# Side-chain swaps in an antibody Fv against a bacterial DUF6916 protein

The target, a bacterial DUF6916 domain-containing protein (possibly just one domain of it): MTRLPDYKAFKNNLNSTFTVRPDDGKAIDLELIEVKDLRQDTGQEQQPFSLIFMQKNKDVLLPQQMHELKHEKLGAFQILMVPITPEKDSFIYEVIFN

The starting Fv: VH: QVQLQHSGGGLEQPGGSLRISCAASGFNVSNYSMSWVRQAPGKGLQWVSTISSIRGTIHYADSVRGRFTVSRDTSKNMVYLQMNSLRVEDTALYYCVKHNSLSDFWGQGTLVTVSS VL: DIQMTQSPATLSVSPGETVTLSCRASQSEIILIAWYRHKAGQAPMILVSGIYLQTSGAPARFSGSGYGTEFTLTITSLQSEDFAVYYCLQLYSHEGTFGQGTKVEVK

Modelled complex:
Amino acid sequence: MTRLPDYKAFKNNLNSTFTVRPDDGKAIDLELIEVKDLRQDTGQEQQPFSLIFMQKNKDVLLPQQMHELKHEKLGAFQILMVPITPEKDSFIYEVIFN
Amino acid sequence: QVQLQHSGGGLEQPGGSLRISCAASGFNVSNYSMSWVRQAPGKGLQWVSTISSIRGTIHYADSVRGRFTVSRDTSKNMVYLQMNSLRVEDTALYYCVKHNSLSDFWGQGTLVTVSS
Amino acid sequence: DIQMTQSPATLSVSPGETVTLSCRASQSEIILIAWYRHKAGQAPMILVSGIYLQTSGAPARFSGSGYGTEFTLTITSLQSEDFAVYYCLQLYSHEGTFGQGTKVEVK
């Protein structure tokens, strides 16, 4: 069972490329453009954080669901990706770890 | 715990200016999208402006673009809406909203009345 | 801007009924839609985000669905707190648009 990367793992790989392969399609490149620490002042013991991924190729929108991401350093793992308001030339996805 | 405290509402004349504020506690305003949403008396909800969590980009509804300015002060954990060239149709209860793709939190709102 | 048209404008129903509220977009490329319940004197409450995803803290009786330009909110077994105004919100191209609302009232 592969563990999910933690906040520091993603932070150390900011601006790197991840890939997702839809069930019957070509691999889609996603750039990790933001990693945000969501811990605040309440003494939270969990490490809540969020990620923003950018997909420049707008041929295929990844639906809101669990997707398997692959990364040269972080390996393979599954996370829930939520498409959010797109940019003019890219799709944007948010991932939230509670 | 998450809280959004409104201030700065009140009565103003058409053509005037007013700044309303939203003080956040329990989270950093820079880590979430922060929006202003308003509701005029007897009307539905209307989105006004957003400071996006993504690179801090700022967006306005067409009806307020050029007249309203949204901003934030991360050192004070505040969000502001500067409203210039006020019109009667700007009369509304203004909500400050913290949000991301999975959840949101709304303040109690502050009333802005524009009348001569 | 994208327009969001909700139907019906008003729905008169009894507690315990199952209802479906509709929201139609003027354009077919809606990526994210959310549903809100707004009771008088309270802040709006988000019920569904991202078309299908039930939000944290939202009761299980609320579910969203959608395809193309047609989106729905289904409320199973209406409770007393569900008599309120419901709004759909679309988020596309950095601007939000609320529908005009559907009032759900007790028969």
């Amino acid at each position: 069972m592969t563990r999910l990367p933690d906040y520091k793992a993603f932070k150390n790989n900011l601006n790197s490329t991840f890939t997702v392969r839809p069930d019957d399609g070509k691999a889609i490149d996603l750039e990790l453009i933001e990693v945000k620490d969501l811990r605040q002042d309440t003494g939270q013991e969990q490490q809540p954080f969020s990620l923003i991924f950018m997909q420049k190729n707008k041929d295929v929108l990844l639906p809101q669901q669990m997707h398997e991401l692959k990364h040269e350093k972080l390996g393979a793992f599954q996370i829930l990706m939520v498409p959010i308001t797109p940019e003019k030339d890219s799709f944007i996805y948010e991932v939230i770890f509670n | 715990q998450v809280q959004l405290q409104h201030s700065g509402g009140g009565l103003e004349q058409p053509g005037g200016s007013l700044r309303i504020s939203c003080a956040a506690s329990g989270f950093n305003v820079s880590n979430y999208s922060m929006s202003w949403v308003r509701q005029a008396p007897g009307k539905g909800l209307q989105w006004v402006s957003t400071i996006s969590s993504i690179r801090g980009t700022i967006h306005y509804a067409d009806s307020v673009r050029g007249r309203f300015t949204v901003s934030r002060d991360t050192s004070k954990n505040m969000v502001y809406l500067q409203m210039n060239s006020l019109r009667v149709e700007d009369t509304a209860l203004y909500y400050c909203v913290k949000h991301n793709s999975l959840s949101d939190f709304w303040g109690q709102g502050t009333l802005v009345t524009v009348s001569s | 801007d994208i327009q969001m048209t909700q139907s019906p404008a008003t729905l008169s129903v009894s507690p315990g009924e199952t209802v479906t509220l509709s929201c139609r977009a003027s354009q077919s490329e809606i990526i994210l839609i959310a549903w809100y319940r707004h009771k008088a004197g309270q802040a709006p409450m988000i019920l569904v985000s991202g078309i299908y995803l039930q939000t944290s803290g939202a009761p299980a009786r609320f579910s969203g669905s959608g395809y193309g330009t047609e989106f729905t909110l289904t409320i199973t077994s209406l409770q007393s707190e569900d008599f309120a105004v419901y709004y759909c919100l679309q988020l596309y191209s950095h601007e939000g648009t609320f529908g005009q609302g559907t009032k759900v009232e007790v028969k």

The site was mostly strand and loop, with a hydrophobic patch (Ile52, Val82, Ile84, Ile96), a polar stretch from Glu34 to Asp37, the acidic Glu94, and a loop running from Ile84 to Lys88. VH addressed mainly the strands, while VL lay near the loop. Antibody residues carry a VH or VL label here, and unlabelled positions are the target's. Numbering is sequential along each chain.

Every structure and every effect on binding was computed, with nothing measured at the bench. Each variant was made from the incumbent, the best design up to then, and compared with it.

## 1. VL H94W

This swap left predicted affinity about the same. VL His94 had rested against Thr85 and hydrogen-bonded to the backbone of Pro86. Tryptophan lost that bond but lay against Thr85 and Glu87 and hydrogen-bonded to both, reaching Thr85 through its own backbone. The trade appeared roughly even, and histidine stayed.

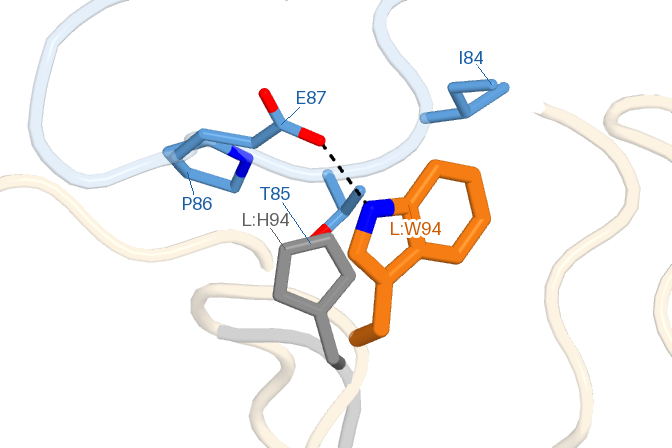
VL H94W beside Thr85, Pro86 and Glu87, with the old side chain in gray, the new one in orange and target residues in blue. Each close-up shows one of several predicted models, with close polar atoms joined by dashes; the text counts only contacts that most of the models share.

## 2. VL G50K

Lysine here was predicted to be severely damaging. VL Gly50, in CDR-L2, had only grazed Gln64, and the variant could not be placed reliably on the target. A long side chain may not have fitted where glycine had none.

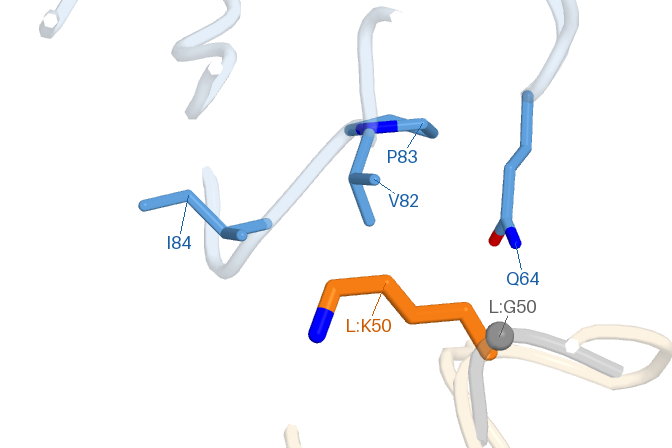
VL G50K laid onto the earlier design's pose, with Gln64, Val82, Pro83 and Ile84.

## 3. VH G26N

The swap was predicted to be tolerated, without gain. VH Gly26 had brushed Gln40 and Asp41, and asparagine brushed only Gln40. This edge of CDR-H1 apparently had room for an amide but offered it no firm partner, so the incumbent stood.

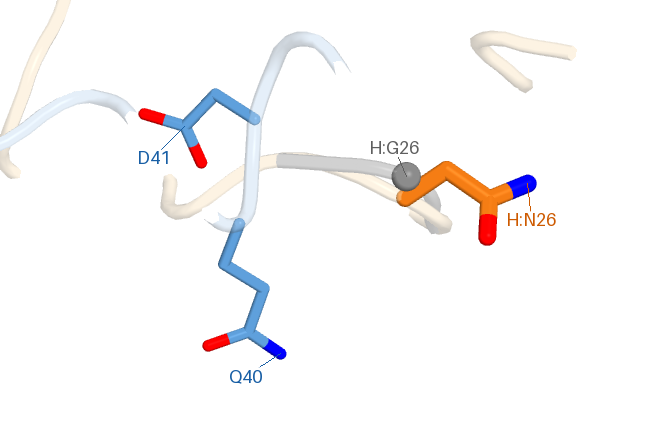
VH G26N near Gln40 and Asp41.

## 4. VL G50Y

With tyrosine at this position, the Fv was far less likely to bind, by the model. Glycine's faint contact with Gln64 gave way to an uncertain binding arrangement. Because tyrosine is uncharged, lysine's charge alone could not account for the trouble here, and bulk or the loss of glycine's backbone freedom seemed likelier.

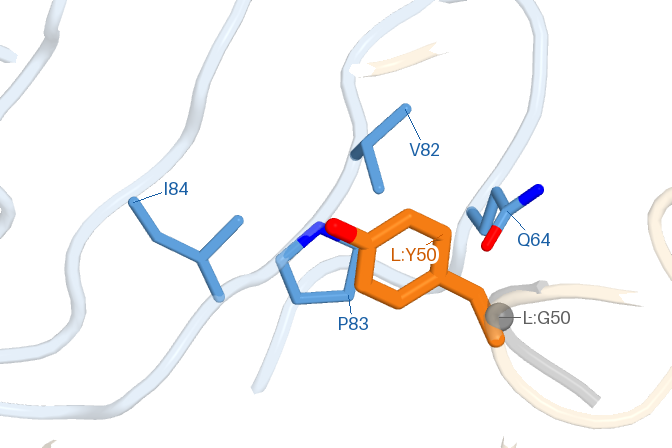
VL G50Y laid onto the earlier design's pose, near Gln64 and Val82 to Ile84.

## 5. VH N100M

Predicted affinity fell with methionine. VH Asn100, in CDR-H3, had sat against Ile96, which might seem a natural partner for a hydrophobic side chain. The variant yielded no dependable pose, however, so any preference for a short, polar residue was only an inference.

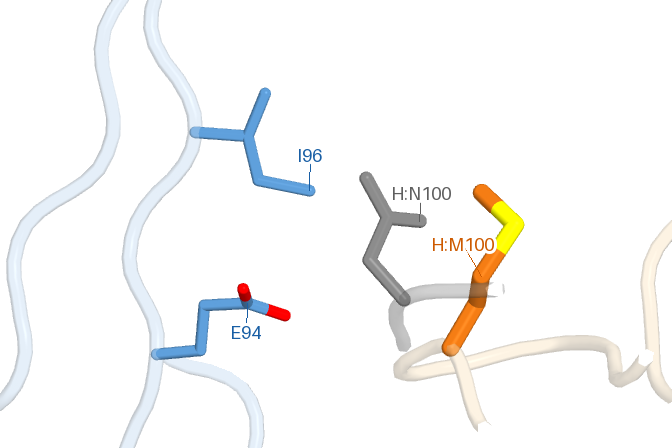
VH N100M with Glu94 and Ile96.

## 6. VH S53K

This swap was computed to be unfavorable. VH Ser53, in CDR-H2, had hydrogen-bonded to Lys36 through its backbone. Lysine kept that bond and added a hydrogen bond to Ser50 and a salt bridge with Glu94. The new contacts did not explain the decline, though stripping water from a charge and confining it near Lys36 may have cost more than they returned.

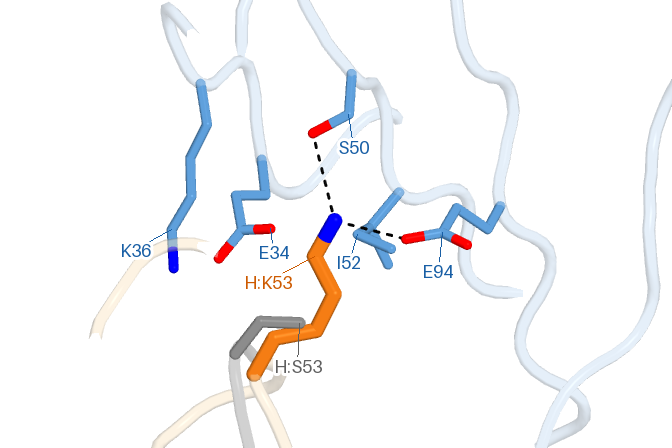
VH S53K among Glu34, Lys36, Ser50, Ile52 and Glu94.

## 7. VH S101L

Leucine was expected to reduce affinity sharply. VH Ser101 had nestled against Val82 and hydrogen-bonded to Glu94 with both its backbone and its side chain. The variant had no trustworthy placement. Leucine lacks the hydroxyl and needs much more room, so it probably crowded Glu94 while removing a polar partner.

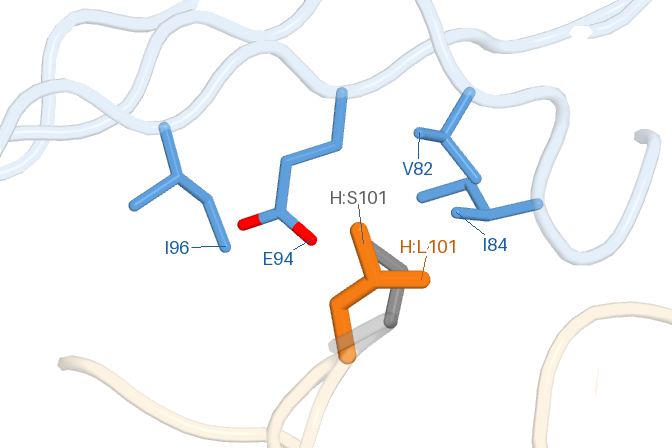
VH S101L with Val82, Ile84, Glu94 and Ile96.

## 8. VH I54V

Predicted affinity rose with valine. VH Ile54 had contacted Ile52 and Ile84, whereas VH Val54 contacted Ile52 and Ile92. Elsewhere, VL His94 lost its packing against Thr85. Valine is still branched and hydrophobic but one carbon smaller, which may have let CDR-H2 settle more comfortably among the target's isoleucines. This variant became the incumbent.

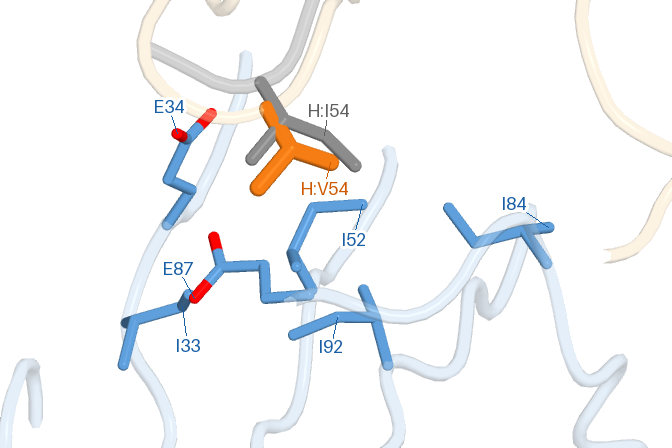
VH I54V with Ile52, Ile84, Ile92 and the nearby Ile33, Glu34 and Glu87.

## 9. VL G50R

Arginine was computed to be strongly unfavorable. Like the glycine it replaced, it made only a glancing contact with Gln64, so the contacts did not account for the loss. Taken with lysine and tyrosine, the result suggested that large side chains suited this position poorly.

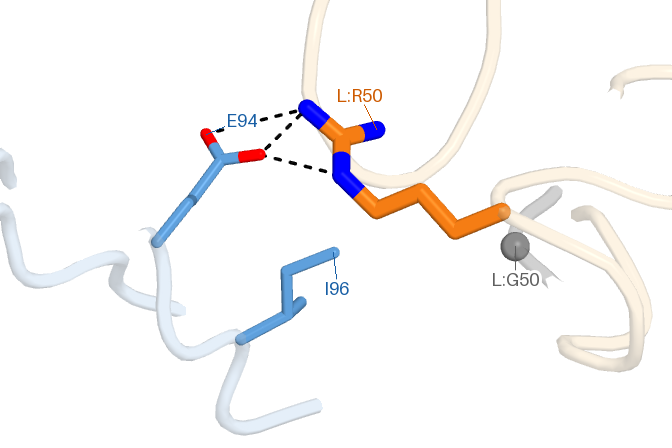
VL G50R with Glu94 and Ile96, the old binder laid onto the new pose.

## 10. VL S93D

Aspartate was predicted to be advantageous. VL Ser93, in CDR-L3, had hardly reached Thr85. VL Asp93 formed a backbone-to-backbone hydrogen bond with Pro86, leaned against Glu87 and hydrogen-bonded to the backbone of Lys88. VL Tyr92 also gained contact with Glu87, the VL His94 backbone bonded to Thr85, and VH Ser101 pressed against Glu94.

A short carboxylate is a good acceptor for a backbone NH, which could explain how it suited a loop with an acidic residue of its own. The swap was carried forward alongside VH I54V.

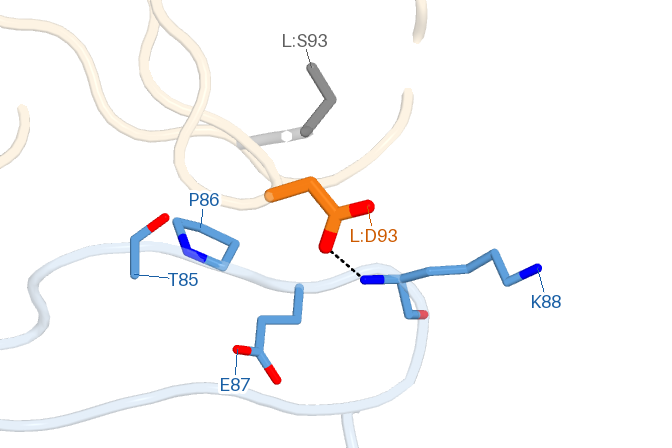
VL S93D beside Thr85 to Lys88, the old binder laid onto the new pose.

## 11. VL E29D

Shortening this acid made little difference to predicted affinity. VL Glu29, in CDR-L1, had skimmed Lys58, and aspartate formed a salt bridge with it. Meanwhile, VH Ser101 lost its backbone hydrogen bond to Glu94. The changes may have cancelled, or a peripheral salt bridge may have been worth little. Glutamate was retained.

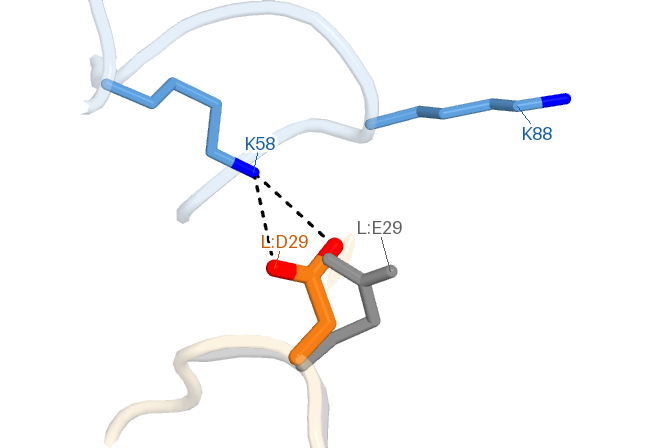
VL E29D with Lys58 and Lys88.

## 12. VH D104E

Glutamate was expected to enhance affinity. Neither acid at this CDR-H3 position made a lasting contact with the target, but in the variant VL Leu32 came to rest against Thr85. The effect was presumably indirect, perhaps through the shape of CDR-H3 or the pairing of VH with VL. This became the new incumbent.

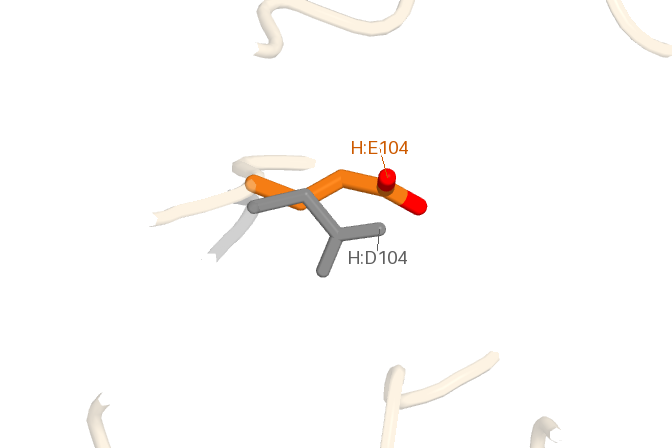
VH D104E, with no target residue close enough to be drawn.

## 13. VH N100H

Histidine made the Fv less likely to bind, by the model. In the incumbent, VH Asn100 only brushed Glu94 and Ile96, while the ring sat more firmly against Ile96. However, VL Leu32 moved from Thr85 to Pro83 and Pro86, and VL Asp93 lost its backbone bond to Thr85 and its contact with Glu87. Extra bulk in CDR-H3 seemed to have unsettled VL's hold on the loop.

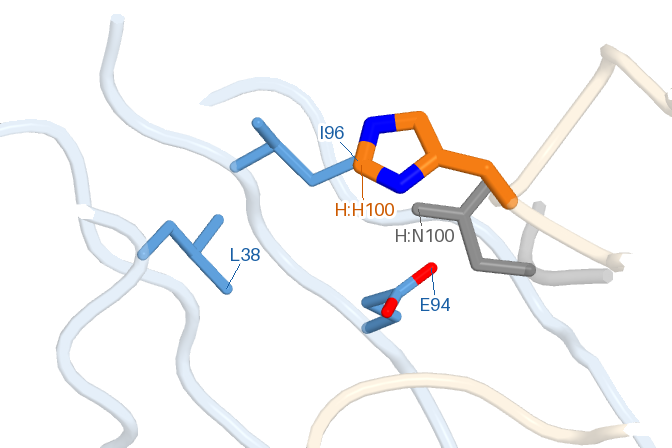
VH N100H with Leu38, Glu94 and Ile96.

## 14. VL Y92R

Predicted affinity held roughly level with arginine. VL Tyr92 had lain against Pro86 and bonded to Thr85 through its backbone. Arginine only skirted both, while VL Asp93 gained contact with Lys88, possibly in compensation. The aromatic ring looked replaceable, but the variant was not adopted.

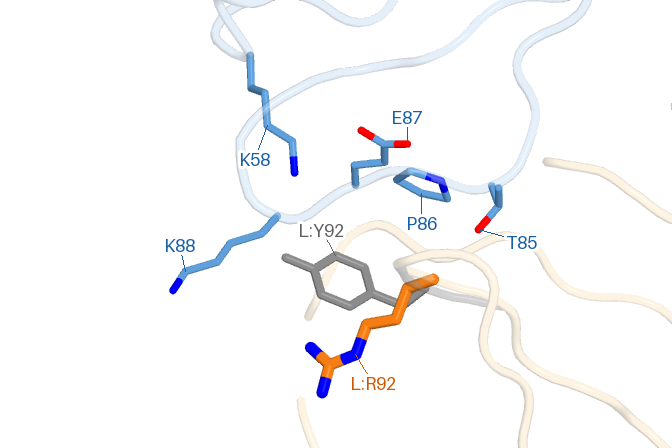
VL Y92R near Lys58 and Thr85 to Lys88.

## 15. VL I31L

Leucine was predicted to be tolerated and no more. VL Ile31, which had met Pro83 and Pro86 in the starting design, by now had only a light contact with Pro86, as did leucine. Moving a branch probably mattered little in so loose a fit, and isoleucine stayed.

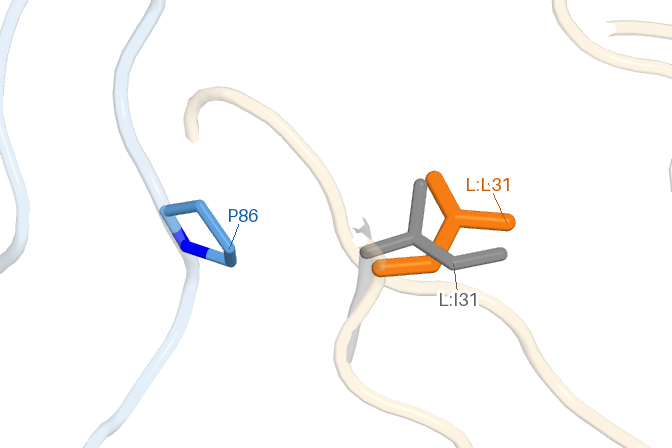
VL I31L beside Pro86.

## 16. VH Y32R

This swap was predicted to be damaging. VH Tyr32, in CDR-H1, had only slight contact with Leu38 in the incumbent, and arginine formed a salt bridge with Glu94. VL Leu32 again slid from Thr85 to Pro83 and Pro86, and VL Asp93 lost its backbone bond to Thr85. The new charge pair may have come at the expense of the fit along the loop.

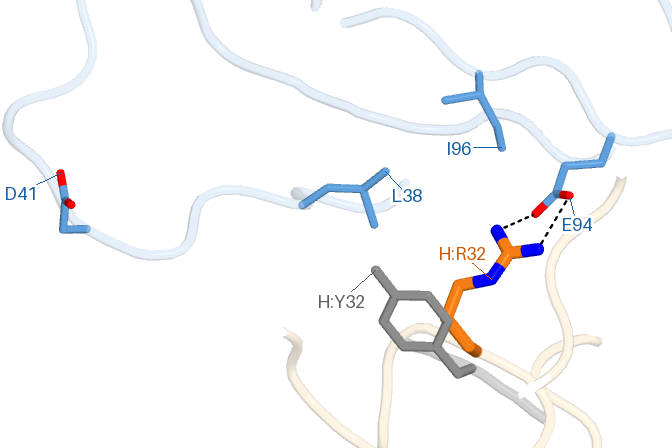
VH Y32R with Leu38, Asp41, Glu94 and Ile96.

## 17. VL I51V

Valine had essentially no effect on predicted affinity. VL Ile51, in CDR-L2, had rested against Leu61, and valine kept that contact while also meeting Pro83. Either branched hydrophobe seemed to suit these nonpolar neighbors, so the incumbent was unchanged.

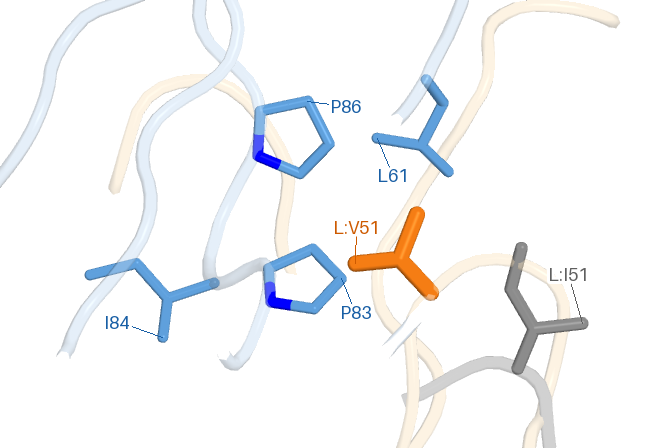
VL I51V with Leu61, Pro83, Ile84 and Pro86.

## 18. VH N100R

Predicted affinity fell steeply with arginine. Where VH Asn100 had lightly met Glu94 and Ile96, arginine lay against Ile96 without forming a salt bridge to Glu94. VL Leu32 exchanged Thr85 for Pro86, and VL Asp93 lost contact with Glu87. As with methionine and histidine, size was a plausible cause, perhaps compounded here by an unpaired charge.

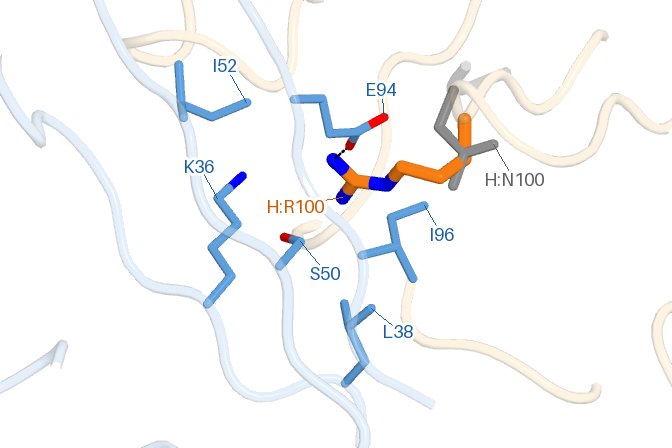
VH N100R with Glu94, Ile96 and the nearby Lys36, Leu38, Ser50 and Ile52.

## The resulting design and what the target wants

The best design combined VH I54V, VL S93D and VH D104E. Its interface was modelled with confidence, and its predicted affinity was far above that of the start.

Its sequence: VH: QVQLQHSGGGLEQPGGSLRISCAASGFNVSNYSMSWVRQAPGKGLQWVSTISSVRGTIHYADSVRGRFTVSRDTSKNMVYLQMNSLRVEDTALYYCVKHNSLSEFWGQGTLVTVSS VL: DIQMTQSPATLSVSPGETVTLSCRASQSEIILIAWYRHKAGQAPMILVSGIYLQTSGAPARFSGSGYGTEFTLTITSLQSEDFAVYYCLQLYDHEGTFGQGTKVEVK

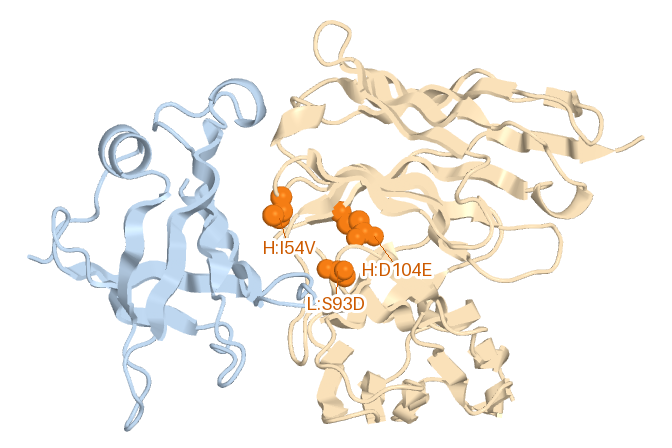
The whole final complex, with the target in pale blue, the binder in pale orange and side chains that differ from the start as orange spheres.

On the VH side, the predictions favored a compact hydrophobe, VH Val54, against Ile52 and Ile92, and a small hydrogen-bonding residue, VH Ser101, at Val82 and Glu94. VH Asn31 and VH Ser53 bonded to Asp37 and Lys36. VH Arg55 paired with Glu87 and VH Leu102 covered Ile96, although neither was varied. Glutamate was preferred to aspartate at VH 104, apparently indirectly.

On the VL side, they favored a close fit to the Thr85 to Lys88 loop, with a short acid, VL Asp93, bonding to its backbone and VL Leu32 against Ile84 and Thr85. VL 92 and VL 94 flanked the acid and tolerated the other large residues tried, while VL 51 accepted either isoleucine or valine against Leu61.

The predictions argued against large side chains at VL 50, VH 100 and VH 101, and against reaching for Glu94 with a long cation from VH 32 or VH 53. No added salt bridge raised predicted affinity. The model favored modest changes that preserved both VH's seat on the strands and VL's hold on the loop.